# Mutational analysis of a minibinder against a TfoX N-terminal domain-containing protein

The target was a TfoX N-terminal domain-containing protein from Promicromonospora.

Target sequence: MAYDLALADEIRSVLDGEPELTERRMFGGLAFLVNGHLAVGVRGSGIIVRVGADAAEELVRTTAATRAMMGARVMTGWLDVGADSLGTEAELSAWVRRGVGYARSLPPK

Starting binder sequence: SYSKEAMYRFGDEQYYRVAAAVVANGGTAIAKKLNLDFISEKRLLMSQLRKKVKGASQAEKNALFERFKQALSAFADEVIRAIRSQ

Modelled complex:
Amino acid sequence: MAYDLALADEIRSVLDGEPELTERRMFGGLAFLVNGHLAVGVRGSGIIVRVGADAAEELVRTTAATRAMMGARVMTGWLDVGADSLGTEAELSAWVRRGVGYARSLPPK
Amino acid sequence: SYSKEAMYRFGDEQYYRVAAAVVANGGTAIAKKLNLDFISEKRLLMSQLRKKVKGASQAEKNALFERFKQALSAFADEVIRAIRSQ
């Protein structure tokens, strides 16, 4: 799976200085991990964001984000955010920070 | 003058121009596709600018920023014209 290299670079810019941040290449994509937890993935022209099951239900109703899928299976607690919802720095940063915030709420690995 | 904040602010301004054209067009599939093309190019130009300014003098950064602004606004104009011609 291909991913947008410039989008990944922008996420790096947003997360400059974030402690315990690591990156992992996945098949065709790039994942950002915080304290060993997946927080944000770059996939295609957009991102997937881990927000948790409760927040995901609310955000699907209140935003353009949709439930993230792996094949035909729902990735519970993850949202797919399309490129057209990431057009400004503020929009991208807000989504990325939400994923980082959720990941930091989990016990460190 | 160039700063990372000024770069993002200009990028956002040009994005809002294109997004307004999409809304005015009624959000057709072609207009949305053109908006995605704009977002992709904006992101690319900003990434290139961030790389080019590393280690540059402030005068060099300002010159690079002027070129970036000209390129991005010209592309925004082109995209807006394409959306309006639908």

All structures were computer models, and the effects on binding were predicted from them rather than measured.

## 1. K4N and R43I

In the starting binder, K4 hydrogen-bonded to target S13. Binder R43 lay against target A6 and L7, formed a salt bridge with E10 and hydrogen-bonded to the L86 backbone. Together, K4N and R43I were predicted to destabilize the complex greatly, and the starting design remained the running best. No reliable binding mode emerged. Isoleucine cannot make arginine's polar contacts, although shortening K4 may also have contributed.

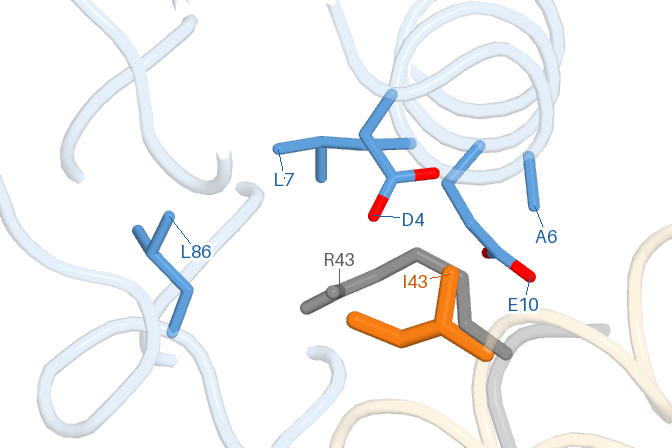
Binder R43I is shown with the old side chain in gray, the new one in orange, and target D4, A6, L7, E10 and L86 in blue. The close-ups each come from a single predicted structure, whose polar contacts are dashed; some don't hold up in repeat predictions, and the text doesn't count them.

## 2. D12E, R43L and R50Y

Alongside R43, this mutant replaced binder D12, which touched target T88 and hydrogen-bonded to the E89 backbone, and binder R50, which paired with target D9 and touched S13. It was a far poorer predicted binder and was discarded. It could not be placed with confidence, plausibly because two positive charges facing acidic target residues were gone.

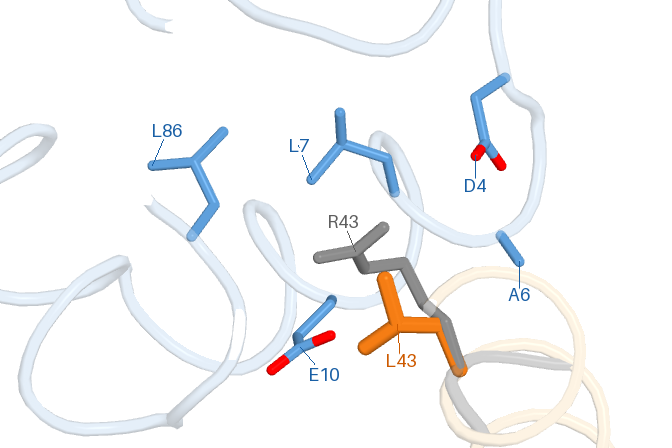
R43L is overlaid on the earlier pose beside target L7, E10 and L86.

## 3. Y15Q and R43L

R43L was next paired with glutamine at binder Y15, whose ring rested on target G87 and T88. The mutant was predicted to bind much more weakly and was dropped. Its position on the target was uncertain. Glycine leaves backbone exposed for a flat ring to cover, so losing the tyrosine may have compounded the loss of arginine.

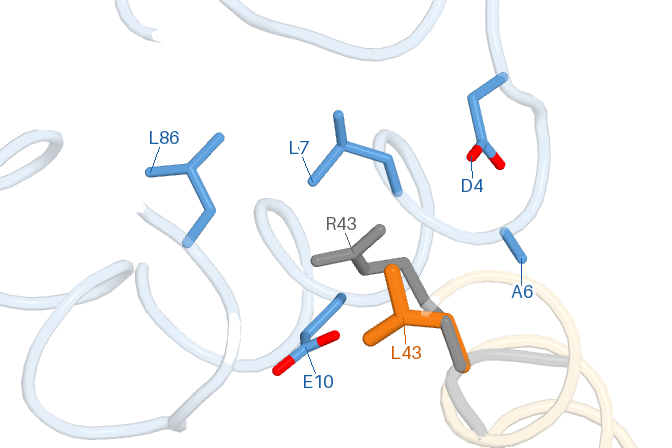
R43L is superimposed on the earlier pose near target A6, L7 and E10.

## 4. S3N and Y8I

Binder S3, in a loop, had no consistent target contact, while Y8 in helix 1 touched target E10 and E89 and hydrogen-bonded to S13. The mutations were predicted to stabilize the complex, and this mutant became the running best. N3 made no lasting contact, and I8 kept only the one with target E89. The tyrosine's hydrogen bond thus appeared dispensable, but the contacts did not explain the gain.

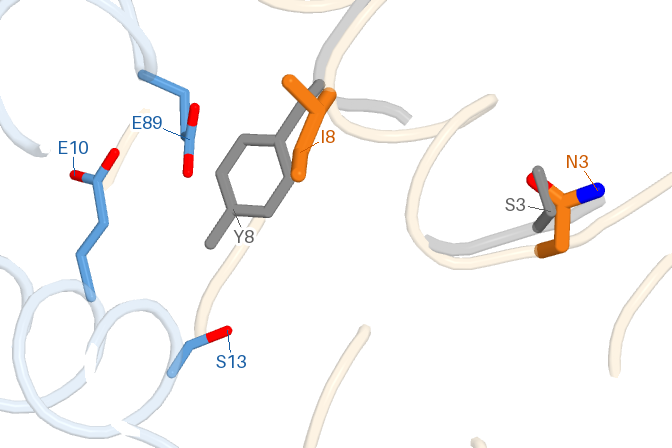
Y8I and S3N are shown with target E10, S13 and E89.

## 5. Y15H and I39R

Binder Y15 in helix 1 and I39 in helix 2 both lay against target G87. Replacing them with histidine and arginine gave a much poorer predicted binder, which was not kept. No dependable arrangement of the complex was found. More polar side chains may have covered this target loop poorly, though neither mutation was tested alone.

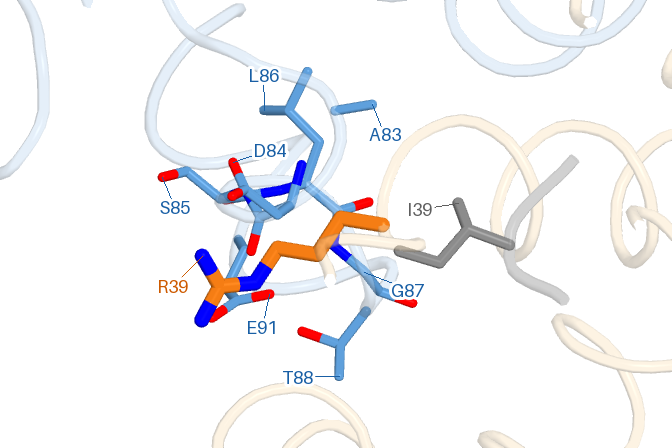
I39R is overlaid on the earlier pose beside target A83, D84, L86 and G87.

## 6. Y15Q and R43F

In the running best, Y15 covered target G87 and T88, and R43 engaged target L7, E10 and the L86 backbone. Much weaker binding was predicted for the double mutant, so it was set aside. It had no well-defined placement. Phenylalanine offered bulk at position 43, but lacked the charge and hydrogen-bond donors that this site probably required.

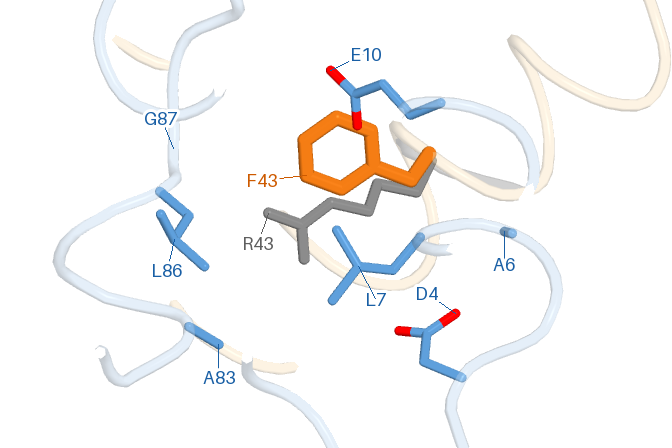
R43F is laid onto the earlier pose near target L7, E10 and L86.

## 7. L44K and Q48R

Both mutations fell in binder helix 2, where L44 grazed target A6 and Q48 had no persistent partner on the target. The mutant was predicted to bind more tightly, and both changes were carried forward. K44 still only brushed target A6, and R48 gained no steady contact. Added positive charge may have favored this acidic surface from a distance.

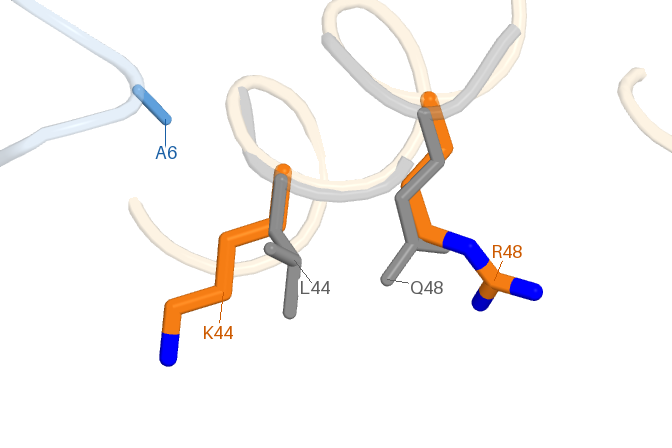
L44K and Q48R are shown with target A6.

## 8. R43H and R50K

Binder R43 and R50 formed salt bridges with target E10 and D9, respectively. Exchanging them for histidine and lysine was predicted to destabilize the complex severely, leaving the running best unchanged. The modelled complex was too uncertain to assign contacts. Histidine is shorter and mostly neutral, and lysine lacks arginine's broad hydrogen-bonding group, so either could have been responsible.

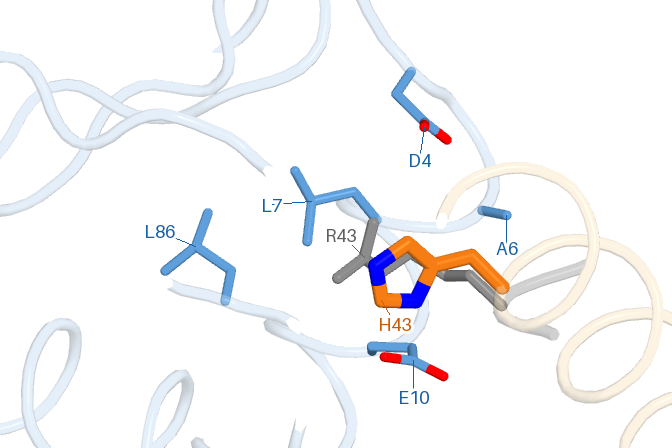
R43H is shown among target D4, A6, L7, E10 and L86.

## 9. D12R and S47Y

Binder D12 hydrogen-bonded to the target E89 backbone, while binder S47 sat against target A6 and hydrogen-bonded to D9. This mutant was a far poorer predicted binder and was rejected. No convincing binding mode was obtained. Arginine cannot replace aspartate as a hydrogen-bond acceptor, and tyrosine may have been too large for the serine's place.

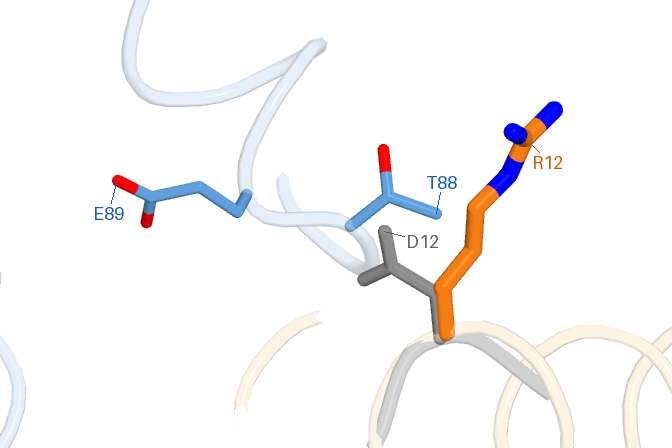
D12R is overlaid on the earlier pose beside target T88 and E89.

## 10. Y15F, Y16K and E78S

Binder Y15 touched target G87 and T88, Y16 touched target T88, and E78 in helix 3 made no regular contact. The mutant was predicted to bind about as tightly as the running best, which was retained. F15 preserved the ring's contacts, whereas K16 only skimmed target T88. Binder I39 and R43 lost contact with target G87 and A6, respectively. Neither the Y15 hydroxyl nor the Y16 ring seemed essential.

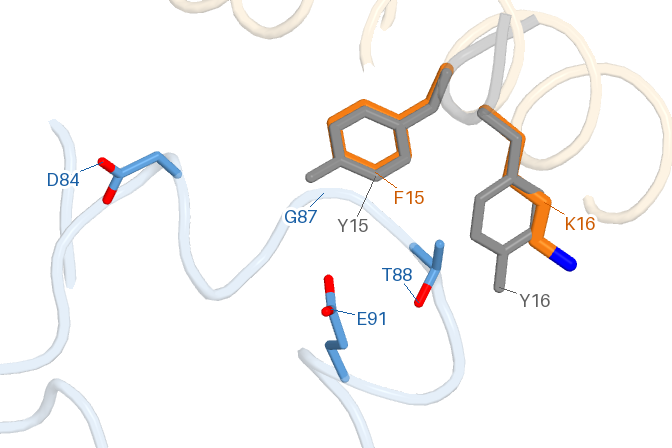
Y15F and Y16K are shown with target D84, G87, T88 and E91.

## 11. K4S and L36V

Binder K4 hydrogen-bonded to the side chain and backbone of target S13, and binder L36 lay against target A83 and D84. Shortening both was predicted to destabilize the complex greatly, and neither change was kept. S4 lost its hold on the target, and V36 reached only target A83. Binder R50 also lost target D9 and S13, while binder K51 paired with D9 instead. The shorter side chains may have let the interface shift.

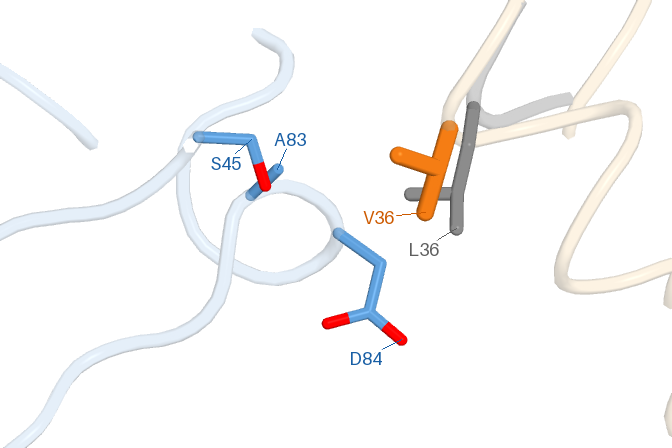
L36V is shown with target S45, A83 and D84.

## 12. I8D, Y16K and L64K

Binder I8 touched target E89, Y16 touched target T88, and L64 in helix 3 had no stable target contact. The triple mutant was a better predicted binder and became the running best. D8 stayed against target E89 despite their like charges, K16 grazed target T88, and K64 found no steady partner.

Binder R43 now engaged target D4 and the S45 backbone in place of E10 and L86. Binder K4 lost its hydrogen bonds to target S13, and L36 lost target A83. The repositioned arginine or the added lysines may have outweighed these costs, but no single mutation could be credited.

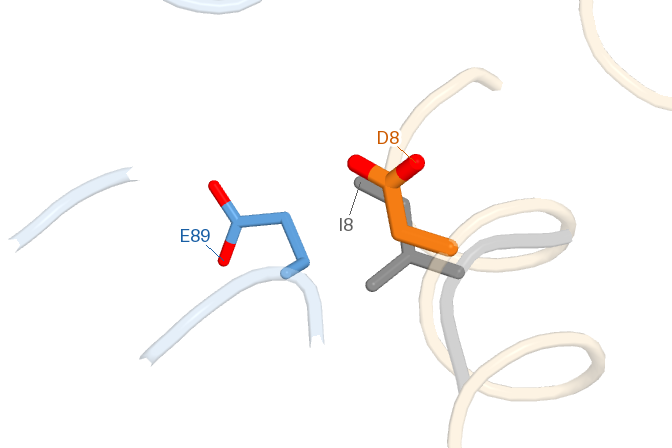
I8D is shown beside target E89.

## 13. Y15F and I39M

Binder Y15 still covered target G87 and T88, while I39 now only brushed target A83 and D84. This mutant was predicted to bind more weakly and was not adopted. F15 kept the ring's contacts, and M39 lightly touched target A83, L86 and G87. Binder K42 lost its hydrogen bond to the target G87 backbone, and R43 returned to target E10 and L86. Because mutant 10 had tolerated Y15F, methionine was the likelier cause, though it was not isolated.

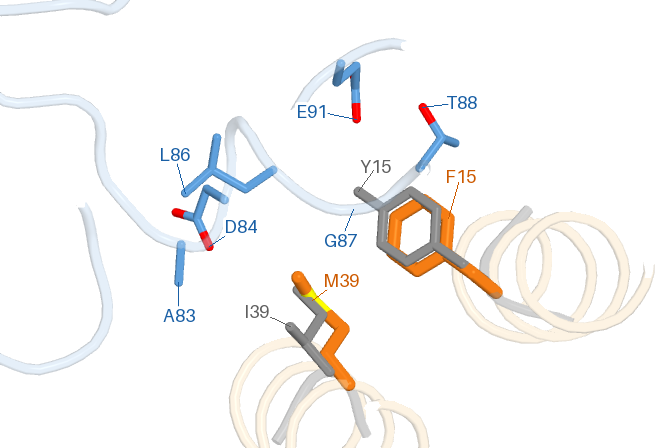
Y15F and I39M are shown with target A83, L86, G87 and T88.

## 14. D12E and L36H

Binder D12 touched target T88 and hydrogen-bonded to the E89 backbone, and binder L36 rested on target D84. The pair of mutations produced a much poorer predicted binder and was discarded. H36 gained a hydrogen bond to target D84, but E12 lost the backbone bond, and R43 switched back to target E10 and L86. The longer acid or the polar ring may have disturbed the fit.

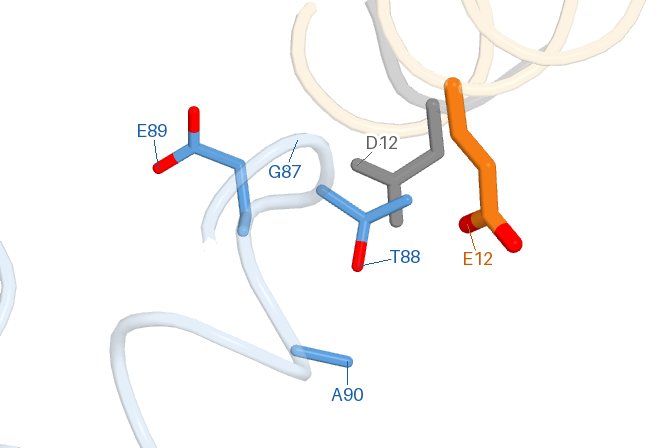
D12E is shown with target G87, T88, E89 and A90.

## 15. Y15L, L36R and R50D

Binder Y15 touched target G87 and T88, L36 touched target D84, and R50 paired with target D9 while lying against E10 and S13. The three mutations were predicted to destabilize the complex severely and were dropped. The binder could not be positioned reliably. Aspartate at position 50 was probably repelled by target D9 and E10, and the other changes may have cost packing.

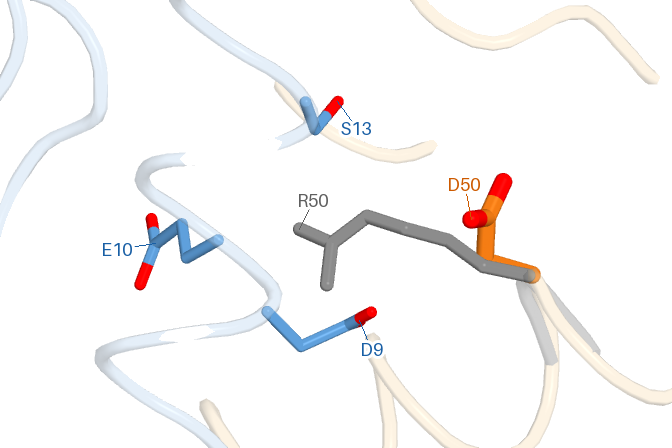
R50D is overlaid on the earlier pose beside target D9, E10 and S13.

## 16. K44G and R50K

Binder K44 had only a glancing contact with target A6, whereas R50 formed the salt bridge to target D9. The mutant was predicted to bind far more weakly, and the running best stood. G44 still grazed target A6, while K50 hydrogen-bonded to target S13 without pairing with D9. Charge alone therefore seemed insufficient at position 50, although glycine also removed a charge and may have loosened helix 2.

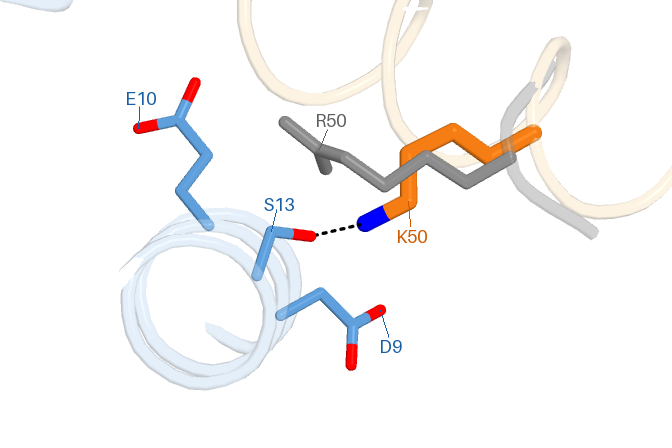
R50K is shown with target D9, E10 and S13.

## 17. D8P and D12E

Binder D8 lay against target E89, and binder D12 hydrogen-bonded to that residue's backbone. The result was a poorer predicted binder, which was not retained. P8 still touched target E89 and E12 kept the backbone bond, but binder K4 lost target S13 and R50 lost its salt bridge to target D9. Proline or the longer acid may have shifted helix 1, offsetting any relief from charge repulsion.

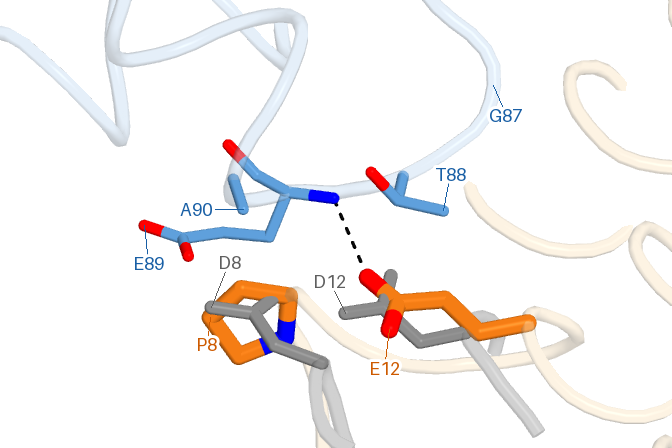
D12E and D8P are shown with target G87, T88, E89 and A90.

## 18. Y15Q and R43M

Binder Y15 rested on target G87 and T88, while R43 paired with target D4, touched L7 and hydrogen-bonded to the S45 backbone. Much weaker binding was predicted, and the mutant was rejected. No trustworthy placement emerged. Methionine is long and flexible but uncharged, so lost polar contacts, the missing ring or both were likely responsible.

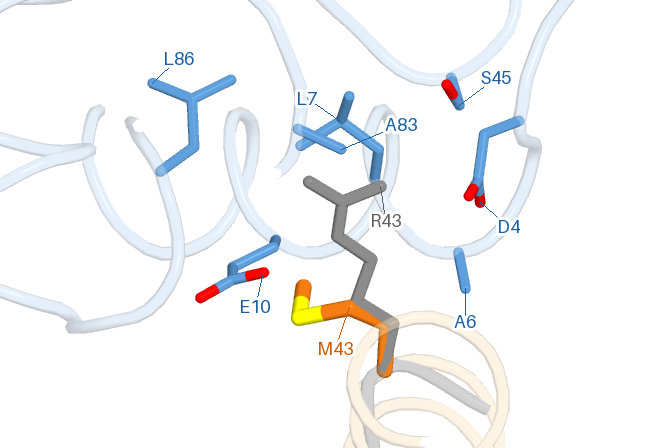
R43M is laid onto the earlier pose near target D4, L7, E10 and S45.

## The final design and what the predictions favor

Mutant 12 was the best design overall and was predicted to bind far more tightly than the start, with a confidently modelled interface. It carried S3N, Y8D (by way of Y8I), Y16K, L44K, Q48R and L64K.

Final binder sequence: SYNKEAMDRFGDEQYKRVAAAVVANGGTAIAKKLNLDFISEKRKLMSRLRKKVKGASQAEKNAKFERFKQALSAFADEVIRAIRSQ

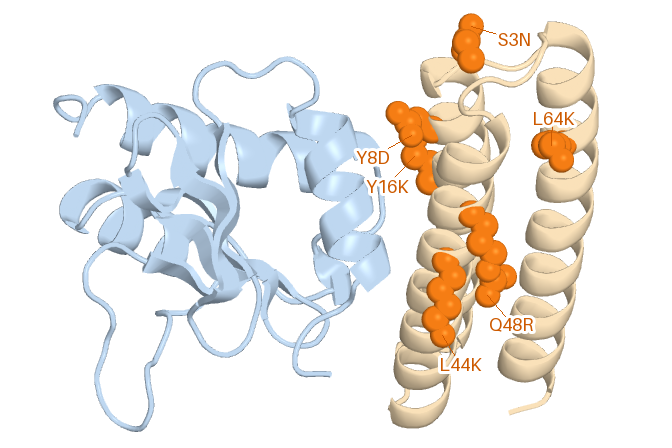
The final complex is shown with the target in pale blue, the binder in pale orange and side chains that differ from the start as orange spheres.

Although mutations were always tested in combination, the predictions favor arginine at binder positions 43 and 50, the first reaching target D4 or E10 and a backbone group, and the second reaching target D9. A small hydrogen-bonding residue at 47 appears to support that contact with D9. Along the target segment from G87 to E89, they favor tyrosine or possibly phenylalanine at binder position 15 and aspartate at 12, with binder K42, which was never varied, supplying another backbone hydrogen bond. They also favor keeping binder K4, L36 and I39.

Positions 8 and 16 need not be aromatic, and added positive charge outside the main contacts, at 16, 44, 48 and 64, accompanied predicted gains. The changes to avoid are replacing either key arginine, placing polar or aliphatic residues at 15, enlarging 12 or 47, and probably introducing glycine or proline into the contacting helices.